Redesigning a minibinder against a MarR family regulator

The target is a MarR family DNA-binding transcriptional regulator from Nonomuraea: MKVNDEREDLIRRINETQRNLGRVFAQHPSPLFTSNLTMRQLKVVMLLSVRGGSASGQEIAAGLGVGPGTVTGIVDRLLAQGLVSRHEDPHDRRVRRVELTPAGAAFLEEVNSVGSQQMRRIMDHLDTETLRALDEVTRAIWTVAEKLGDS

We start from this 86-residue minibinder: SLEDFFEEAEEEAEEILELIESGGDEEEIRERAEEFVGELFNRLFEFMLETEFGEDPDEGELTPAERRALNALERLYDAFRDYLNR

Every structure and binding outcome here is computed, and none is measured.

Round 1. We begin with p.Phe45His + p.Asp78Leu + p.Leu84Gln. On the binder's second helix, Phe45 rests against target Met46. On its third, Asp78 touches target Thr38 and hydrogen-bonds to the Met39 backbone, while Leu84 grazes target Phe33. The variant is predicted to bind far worse, so the starting design remains the current lead. No reliable complex emerges, perhaps because nonpolar packing and a hydrogen bond are disturbed together.

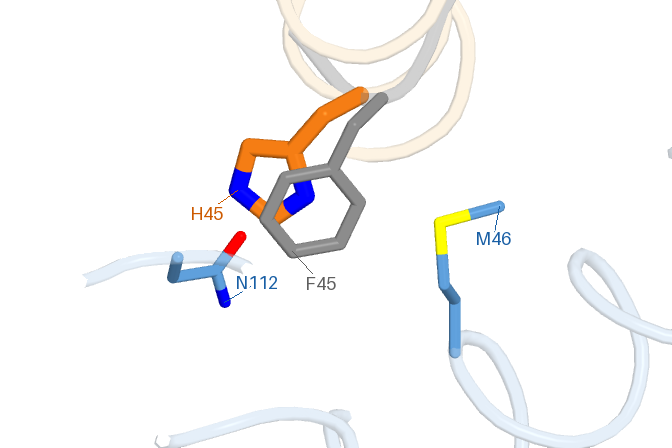
The p.Phe45His swap, overlaid on the earlier design's pose, with the old side chain gray, the new one orange and target Met46 and Asn112 blue. Only one of the repeated predictions is pictured each time, with dashes for its possible hydrogen bonds; the discussion ignores those that don't recur across predictions.

Round 2. Next comes p.Phe45Tyr + p.Glu52Tyr, both on helix 2. Phe45 touches target Met46, and Glu52 forms a salt bridge with target Arg51. Predicted binding is essentially unchanged, and neither swap is kept. Tyr45 retains target Met46 and reaches Asn112, while Tyr52 meets target Val50 and hydrogen-bonds to the Gly63 backbone. These gains may simply offset the lost salt bridge and the lost contact between binder Asp78 and target Thr38.

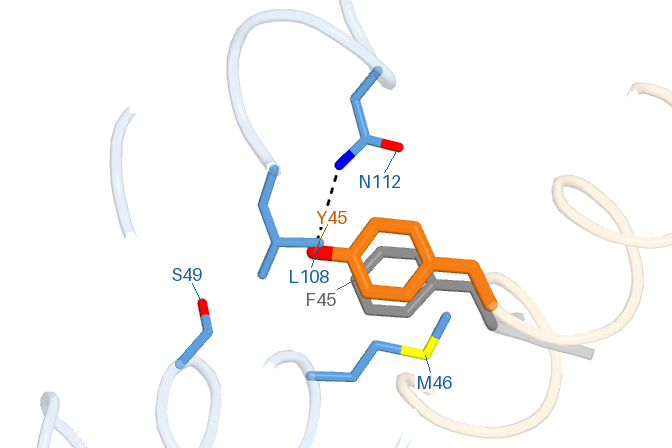
The p.Phe45Tyr swap beside target Met46, Ser49, Leu108 and Asn112.

Round 3. Consider p.Glu27Asp + p.Tyr77Leu. Glu27 on helix 2 has no lasting target contact, whereas Tyr77 on helix 3 lies against target Met39 and Leu42. This pair is predicted to bind much worse and is dropped. Its placement on the target is uncertain, but leucine plausibly cannot cover the nonpolar surface that the ring does.

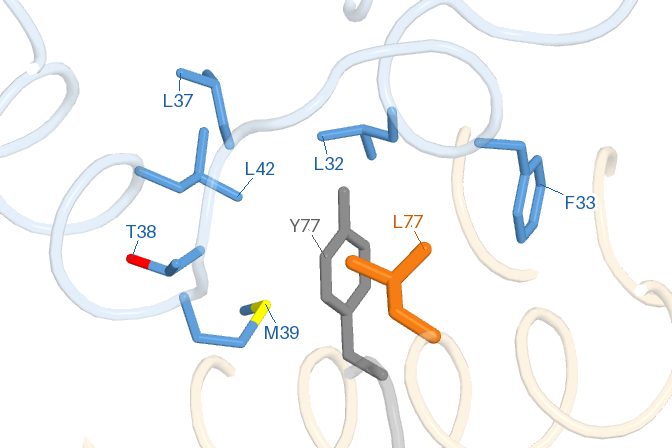
The p.Tyr77Leu swap near target Leu32, Met39 and Leu42.

Round 4. Now take p.Phe41Trp + p.Arg81Phe. Phe41 on helix 2 sits among target Leu32, Leu42, Met46 and Val111. Arg81 on helix 3 hydrogen-bonds to a target loop at Leu32, Phe33 and Ser35. The result is predicted to bind far worse, and the current lead stays. With no dependable structure, we can only suspect that tryptophan crowds its site, or that phenylalanine's inability to replace arginine's hydrogen bonds is costly.

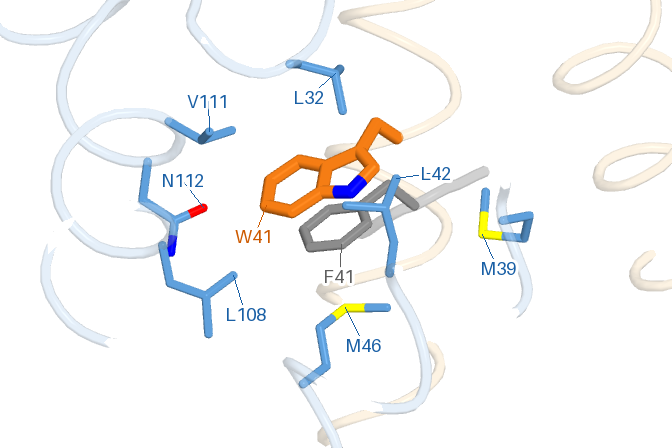
The p.Phe41Trp swap among target Leu32, Leu42, Met46 and Val111.

Round 5. Helix 2 receives p.Glu35Asn + p.Phe41Tyr + p.Asn42Phe. Of the old residues, only Phe41 steadily touches the target, at Leu32, Leu42, Met46 and Val111. This design is predicted to bind better and becomes the current lead. Tyr41 keeps that packing and adds a hydrogen bond to target Asn112, which binder Phe42 also touches. Binder Asn35 makes no steady contact, while Glu52 gains a salt bridge to target Lys43. Engaging the polar edge of a hydrophobic patch probably helps.

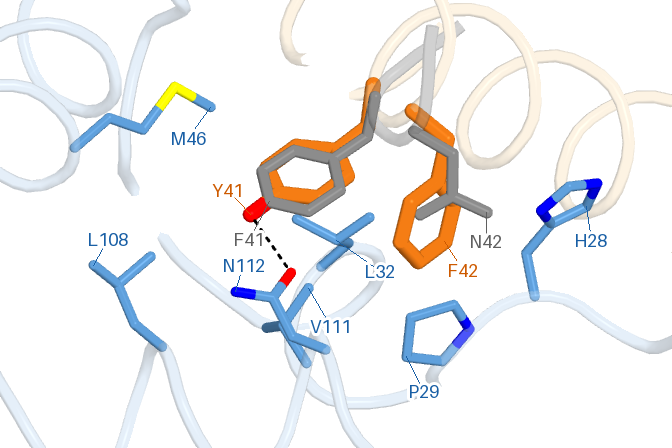
The p.Phe41Tyr + p.Asn42Phe swaps with target Leu32, Met46, Val111 and Asn112.

Round 6. We turn to p.Leu49Ile + p.Asp78Glu + p.Arg81Ile. Leu49 on helix 2 brushes target Val50, Asp78 bonds to the backbone of target Met39, and Arg81 now hydrogen-bonds to target Asn36 and Leu37. Predicted to bind far worse, the variant is set aside. It finds no convincing position on the target. Isoleucine's side chain cannot bond to the loop, and the longer glutamate may misplace its carboxylate.

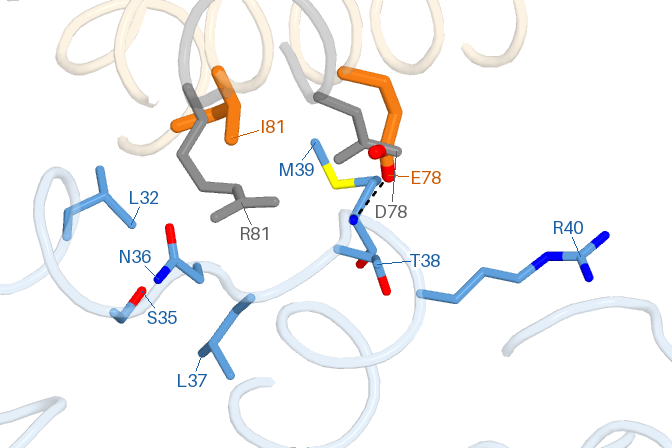
The p.Asp78Glu + p.Arg81Ile swaps beside target Asn36, Leu37, Thr38 and Met39.

Round 7. Here the swaps are p.Tyr41Leu + p.Leu70Asn + p.Glu74Gln. Tyr41 covers the target's hydrophobic patch and bonds to Asn112. On helix 3, Leu70 skims target Lys43, while Glu74 pairs with that lysine and touches target Met39. The combination is predicted to bind much worse and is discarded. No trustworthy complex is available, though losing both a ring and a charge pair is a reasonable explanation.

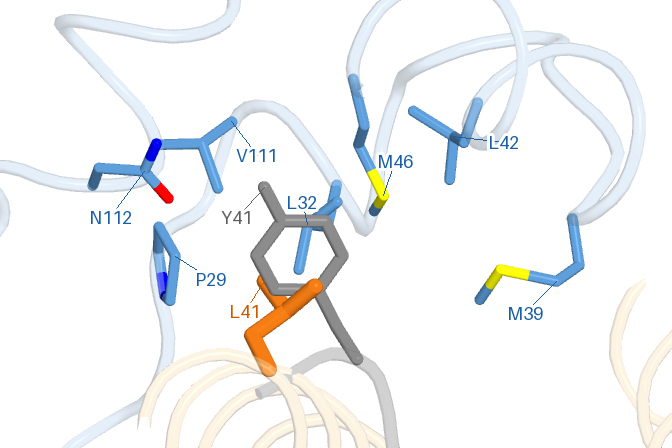
The p.Tyr41Leu swap, overlaid on the earlier design's pose, near target Leu32, Leu42, Met46 and Asn112.

Round 8. With p.Tyr41Phe + p.Phe42Asn, two binder residues touching target Asn112 revert to their originals, while Asn35 stays. The reversion is predicted to bind worse and is not kept. Phe41 preserves the hydrophobic packing but lacks the hydrogen bond, and Asn42 has no steady partner. This supports crediting the Tyr41 and Phe42 pair in round 5, without separating their contributions.

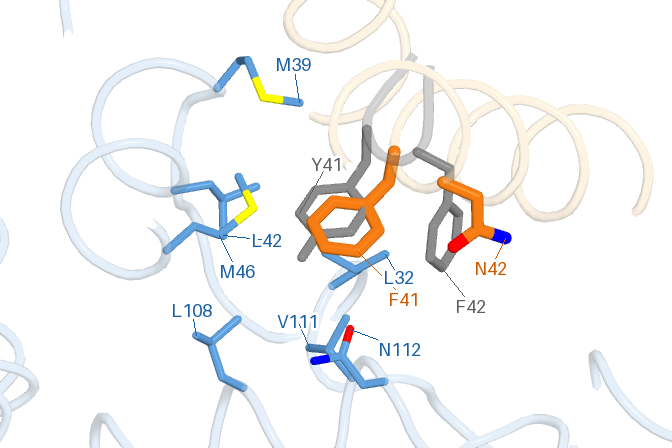
The p.Tyr41Phe + p.Phe42Asn swaps facing target Leu32, Met46, Val111 and Asn112.

Round 9. Next, p.Tyr41Pro + p.Phe45Ala replaces two rings a helical turn apart, both touching target Met46. This design is predicted to bind far worse, leaving the current lead in place. Its bound arrangement is unresolved. Both swaps remove considerable nonpolar surface, and proline may also distort helix 2.

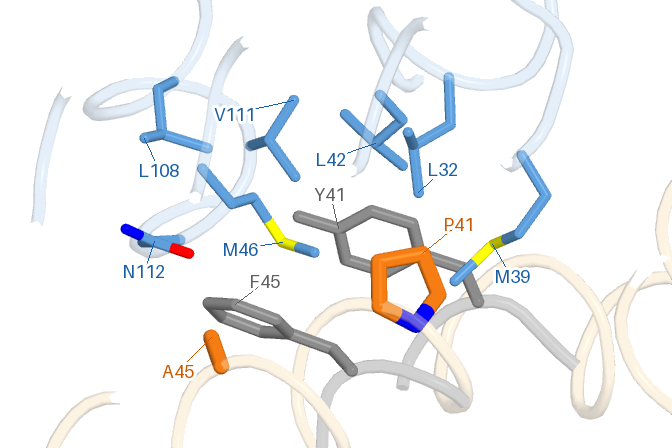
The p.Tyr41Pro + p.Phe45Ala swaps with target Leu32, Leu42, Met46 and Val111.

Round 10. The same rings over target Met46 change in p.Tyr41Ile + p.Phe45Ile. The variant is predicted to bind worse and goes no further. The binder shifts, putting Ile41 against target Phe33 and Leu42, and Ile45 against target Leu42, Met46 and Val111. Some contacts appear elsewhere, but binder Glu34 and Val37 leave target Phe33. Hydrophobicity alone seems insufficient, so shape and reach probably matter too.

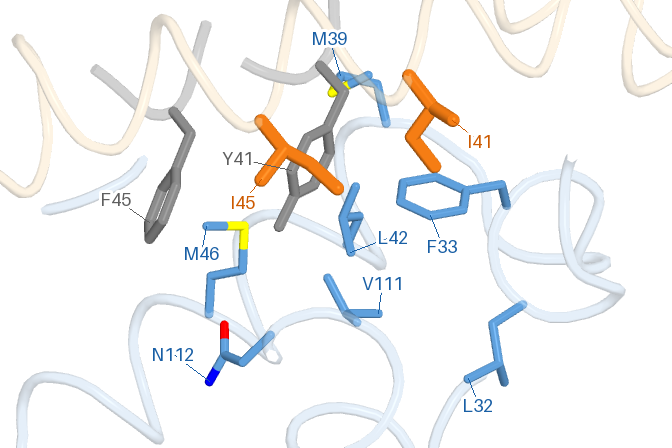
The p.Tyr41Ile + p.Phe45Ile swaps among target Phe33, Leu42, Met46 and Val111.

Round 11. Now consider p.Gly38Thr + p.Tyr41Thr. Gly38 on helix 2 only grazes target Leu32 and Phe33, while Tyr41 spans the hydrophobic patch to target Asn112. The pair is predicted to bind worse, so we keep neither. Binder Thr38 still makes only glancing contact, and Thr41 retains target Leu32 and Leu42 but loses Met46, Val111 and Asn112. Threonine is probably too short to bridge the site.

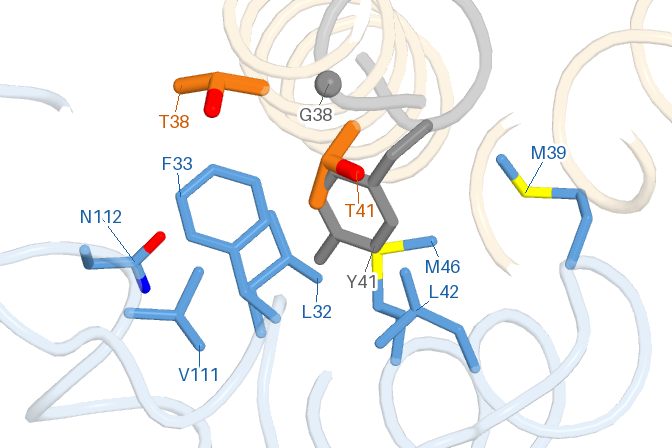
The p.Gly38Thr + p.Tyr41Thr swaps near target Leu32, Phe33, Leu42 and Met46.

Round 12. In p.Phe45Leu + p.Arg81Lys, we replace the ring on target Met46 and the arginine bonded to target Asn36 and Leu37. This version is predicted to bind worse and is dropped. Leu45 still touches target Met46, Lys81 bonds to the target backbone at Leu32 and Ser35, and binder Leu84 loses target Phe33. Leucine may pack less fully than a ring, but this round cannot assign the blame.

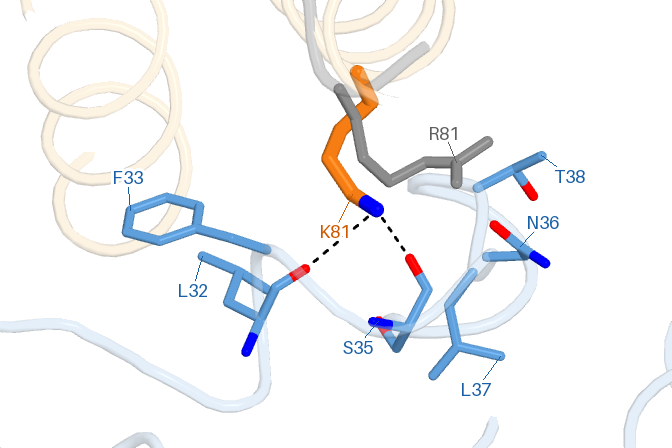
The p.Arg81Lys swap beside target Leu32, Ser35, Asn36 and Leu37.

Round 13. Then comes p.Gly38Glu + p.Arg81Lys. Gly38 scarcely reaches target Leu32 and Phe33, and Arg81 holds target Asn36 and Leu37. The design is predicted to bind better, and both swaps enter the current lead. Glu38 and Lys81 each lean on target Phe33, and the lysine again bonds to the target backbone at Leu32 and Ser35. Enclosing Phe33 may outweigh the contacts lost by binder Glu52 and Phe53. Since round 12 shares the lysine, the accompanying swaps account for the different outcomes.

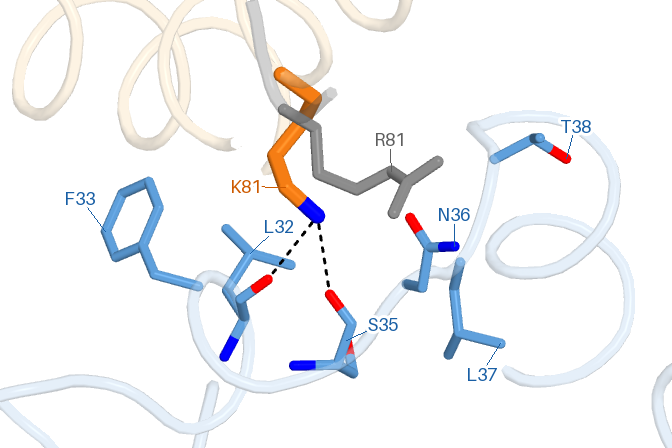
The p.Arg81Lys swap with target Leu32, Phe33, Ser35 and Asn36.

Round 14. We move to p.Phe42Tyr + p.Phe45Leu + p.Lys81Arg. Both phenylalanines touch target Asn112, Phe45 also meets target Met46, and Lys81 holds the loop backbone. The trio is predicted to bind worse and is not adopted. Tyr42 merely brushes target Val111, Leu45 keeps only target Met46, and Arg81 bonds to target Ser35 and Leu37 while leaving Phe33. Thinner packing around target Asn112 and Phe33 is a likely cause.

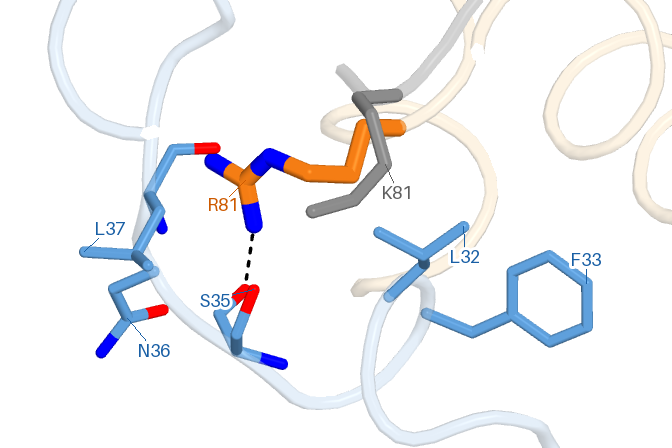
The p.Lys81Arg swap near target Phe33, Ser35, Asn36 and Leu37.

Round 15. Take p.Glu34Met + p.Tyr41Leu on helix 2. Glu34 lies against target Phe33, and Tyr41 occupies the hydrophobic patch beside target Asn112. The current lead stands, as this variant is predicted to bind far worse. As in round 7, a design with Leu41 yields no reliable complex. That points toward the missing ring, although neither round changes it alone.

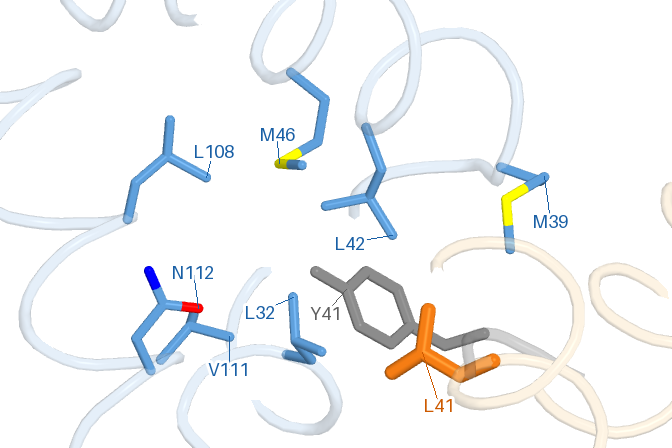
The p.Tyr41Leu swap among target Leu32, Leu42, Met46 and Asn112.

Round 16. The swaps p.Leu44Met + p.Tyr77Lys approach target Met39 from both helices. Leu44 and Tyr77 each touch it, and the tyrosine also covers target Leu42. Predicted to bind much worse, the design is discarded. Its contacts cannot be read with confidence, but a charged lysine probably suits this nonpolar surface poorly. Together with round 3, this suggests that the ring at binder position 77 matters.

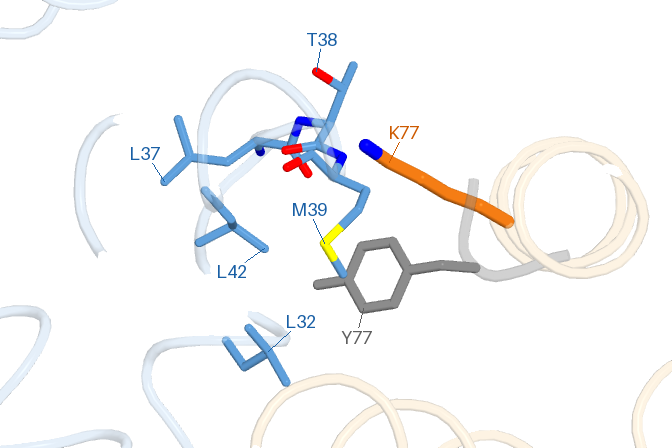
The p.Tyr77Lys swap, overlaid on the earlier design's pose, near target Leu37, Met39 and Leu42.

Round 17. Helix 3 receives p.Glu66Arg + p.Glu74Asp. Glu66 has no steady target partner, and Glu74 touches target Met39 but now lacks its earlier salt bridge. This pair is predicted to bind better and joins the current lead. Asp74 keeps target Met39 and pairs with Lys43, so the shorter acid may position its charge more favorably. Arg66 makes no lasting contact, though an indirect contribution remains possible.

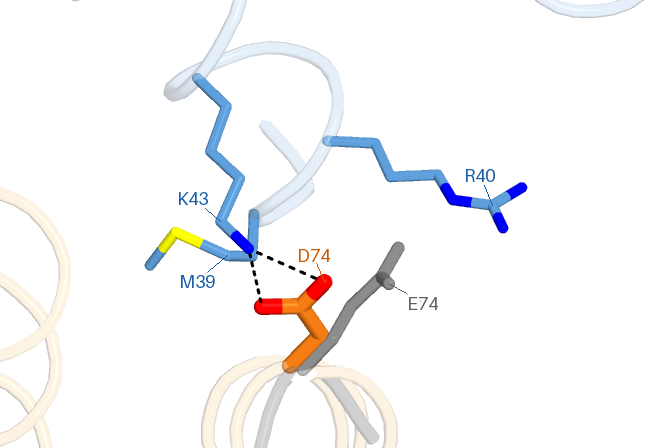
The p.Glu74Asp swap beside target Met39, Arg40 and Lys43.

Round 18. Next is p.Leu49Lys + p.Asn85Arg. Leu49 rests on target Val50, while Asn85, near the end of helix 3, hydrogen-bonds to target Asn36. The variant is predicted to bind far worse and is set aside. Lys49 still meets the valine, but Arg85 only skims the asparagine. Binder Glu52 also loses target Arg51, Phe53 leaves target Val50, and Leu44 moves off target Met39. The lost hydrogen bond and rearranged helix 2 contacts may both contribute.

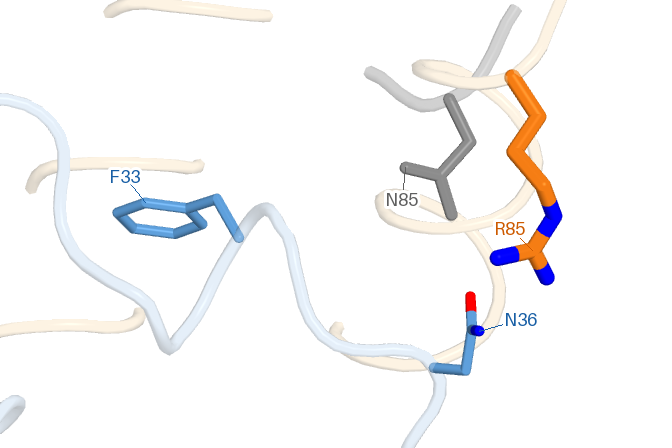
The p.Asn85Arg swap with target Phe33 and Asn36.

Round 19. Consider p.Phe45Leu + p.Tyr77Trp. Phe45 now touches target Met46, Val50 and Asn112, and Tyr77 covers target Met39 and Leu42. This design is predicted to bind much worse and is not kept. Trp77 reaches more of the target, adding Leu32, Thr38 and a backbone hydrogen bond at Leu37. However, Leu45 hardly meets its partners, and binder Asp78 loses target Thr38 and Met39. The larger ring may displace that aspartate while leucine leaves its own site underfilled.

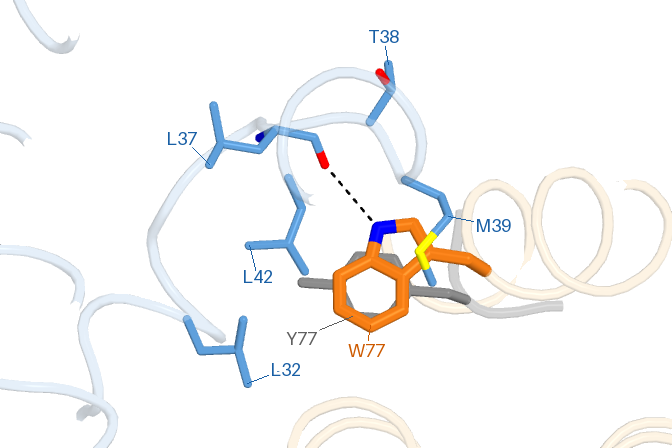
The p.Tyr77Trp swap among target Leu32, Leu37, Thr38, Met39 and Leu42.

The best design overall comes from round 17 and is predicted to bind far better than the start. It carries p.Glu35Asn + p.Gly38Glu + p.Phe41Tyr + p.Asn42Phe + p.Glu66Arg + p.Glu74Asp + p.Arg81Lys.

Its sequence is: SLEDFFEEAEEEAEEILELIESGGDEEEIRERAENFVEELYFRLFEFMLETEFGEDPDEGELTPARRRALNALDRLYDAFKDYLNR

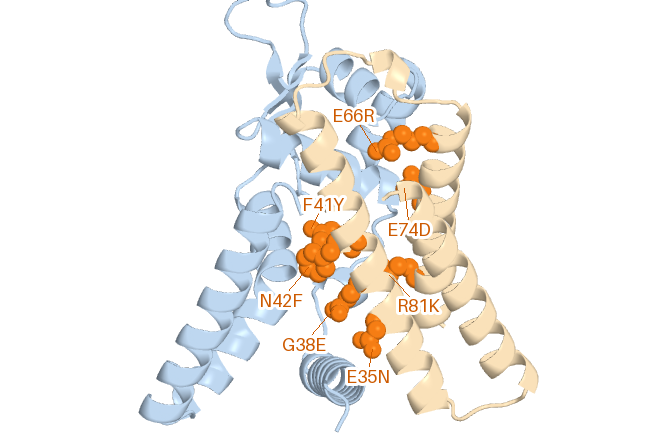
The whole final complex, with the target pale blue, the binder pale orange and side chains that differ from the start as orange spheres.

So what does this target want? The predictions favor an aromatic center spread across binder helices 2 and 3. Tyr41 covers target Leu32, Leu42, Met46 and Val111 and bonds to Asn112, with binder Phe42 alongside. Position 45 suits phenylalanine, or apparently tyrosine, over target Met46, and Tyr77 suits target Met39 and Leu42. Binder Leu44, Met48, Leu49 and Phe53 extend this nonpolar face, while Glu34, Val37, Glu38 and Leu84 surround target Phe33.

Around that center, the predictions favor well-placed polar groups: Asp74 for target Lys43, Glu52 for target Arg51, Asp78 for the target's Met39 backbone, Lys81 for its Leu32 and Ser35 backbone, and Asn85 for its Asn36. They disfavor designs with non-aromatic residues at binder positions 41, 45 or 77, tryptophan at 41 or 77, or a nonpolar side chain at 81. Because the swaps come in groups, each of these preferences is an inference from combinations.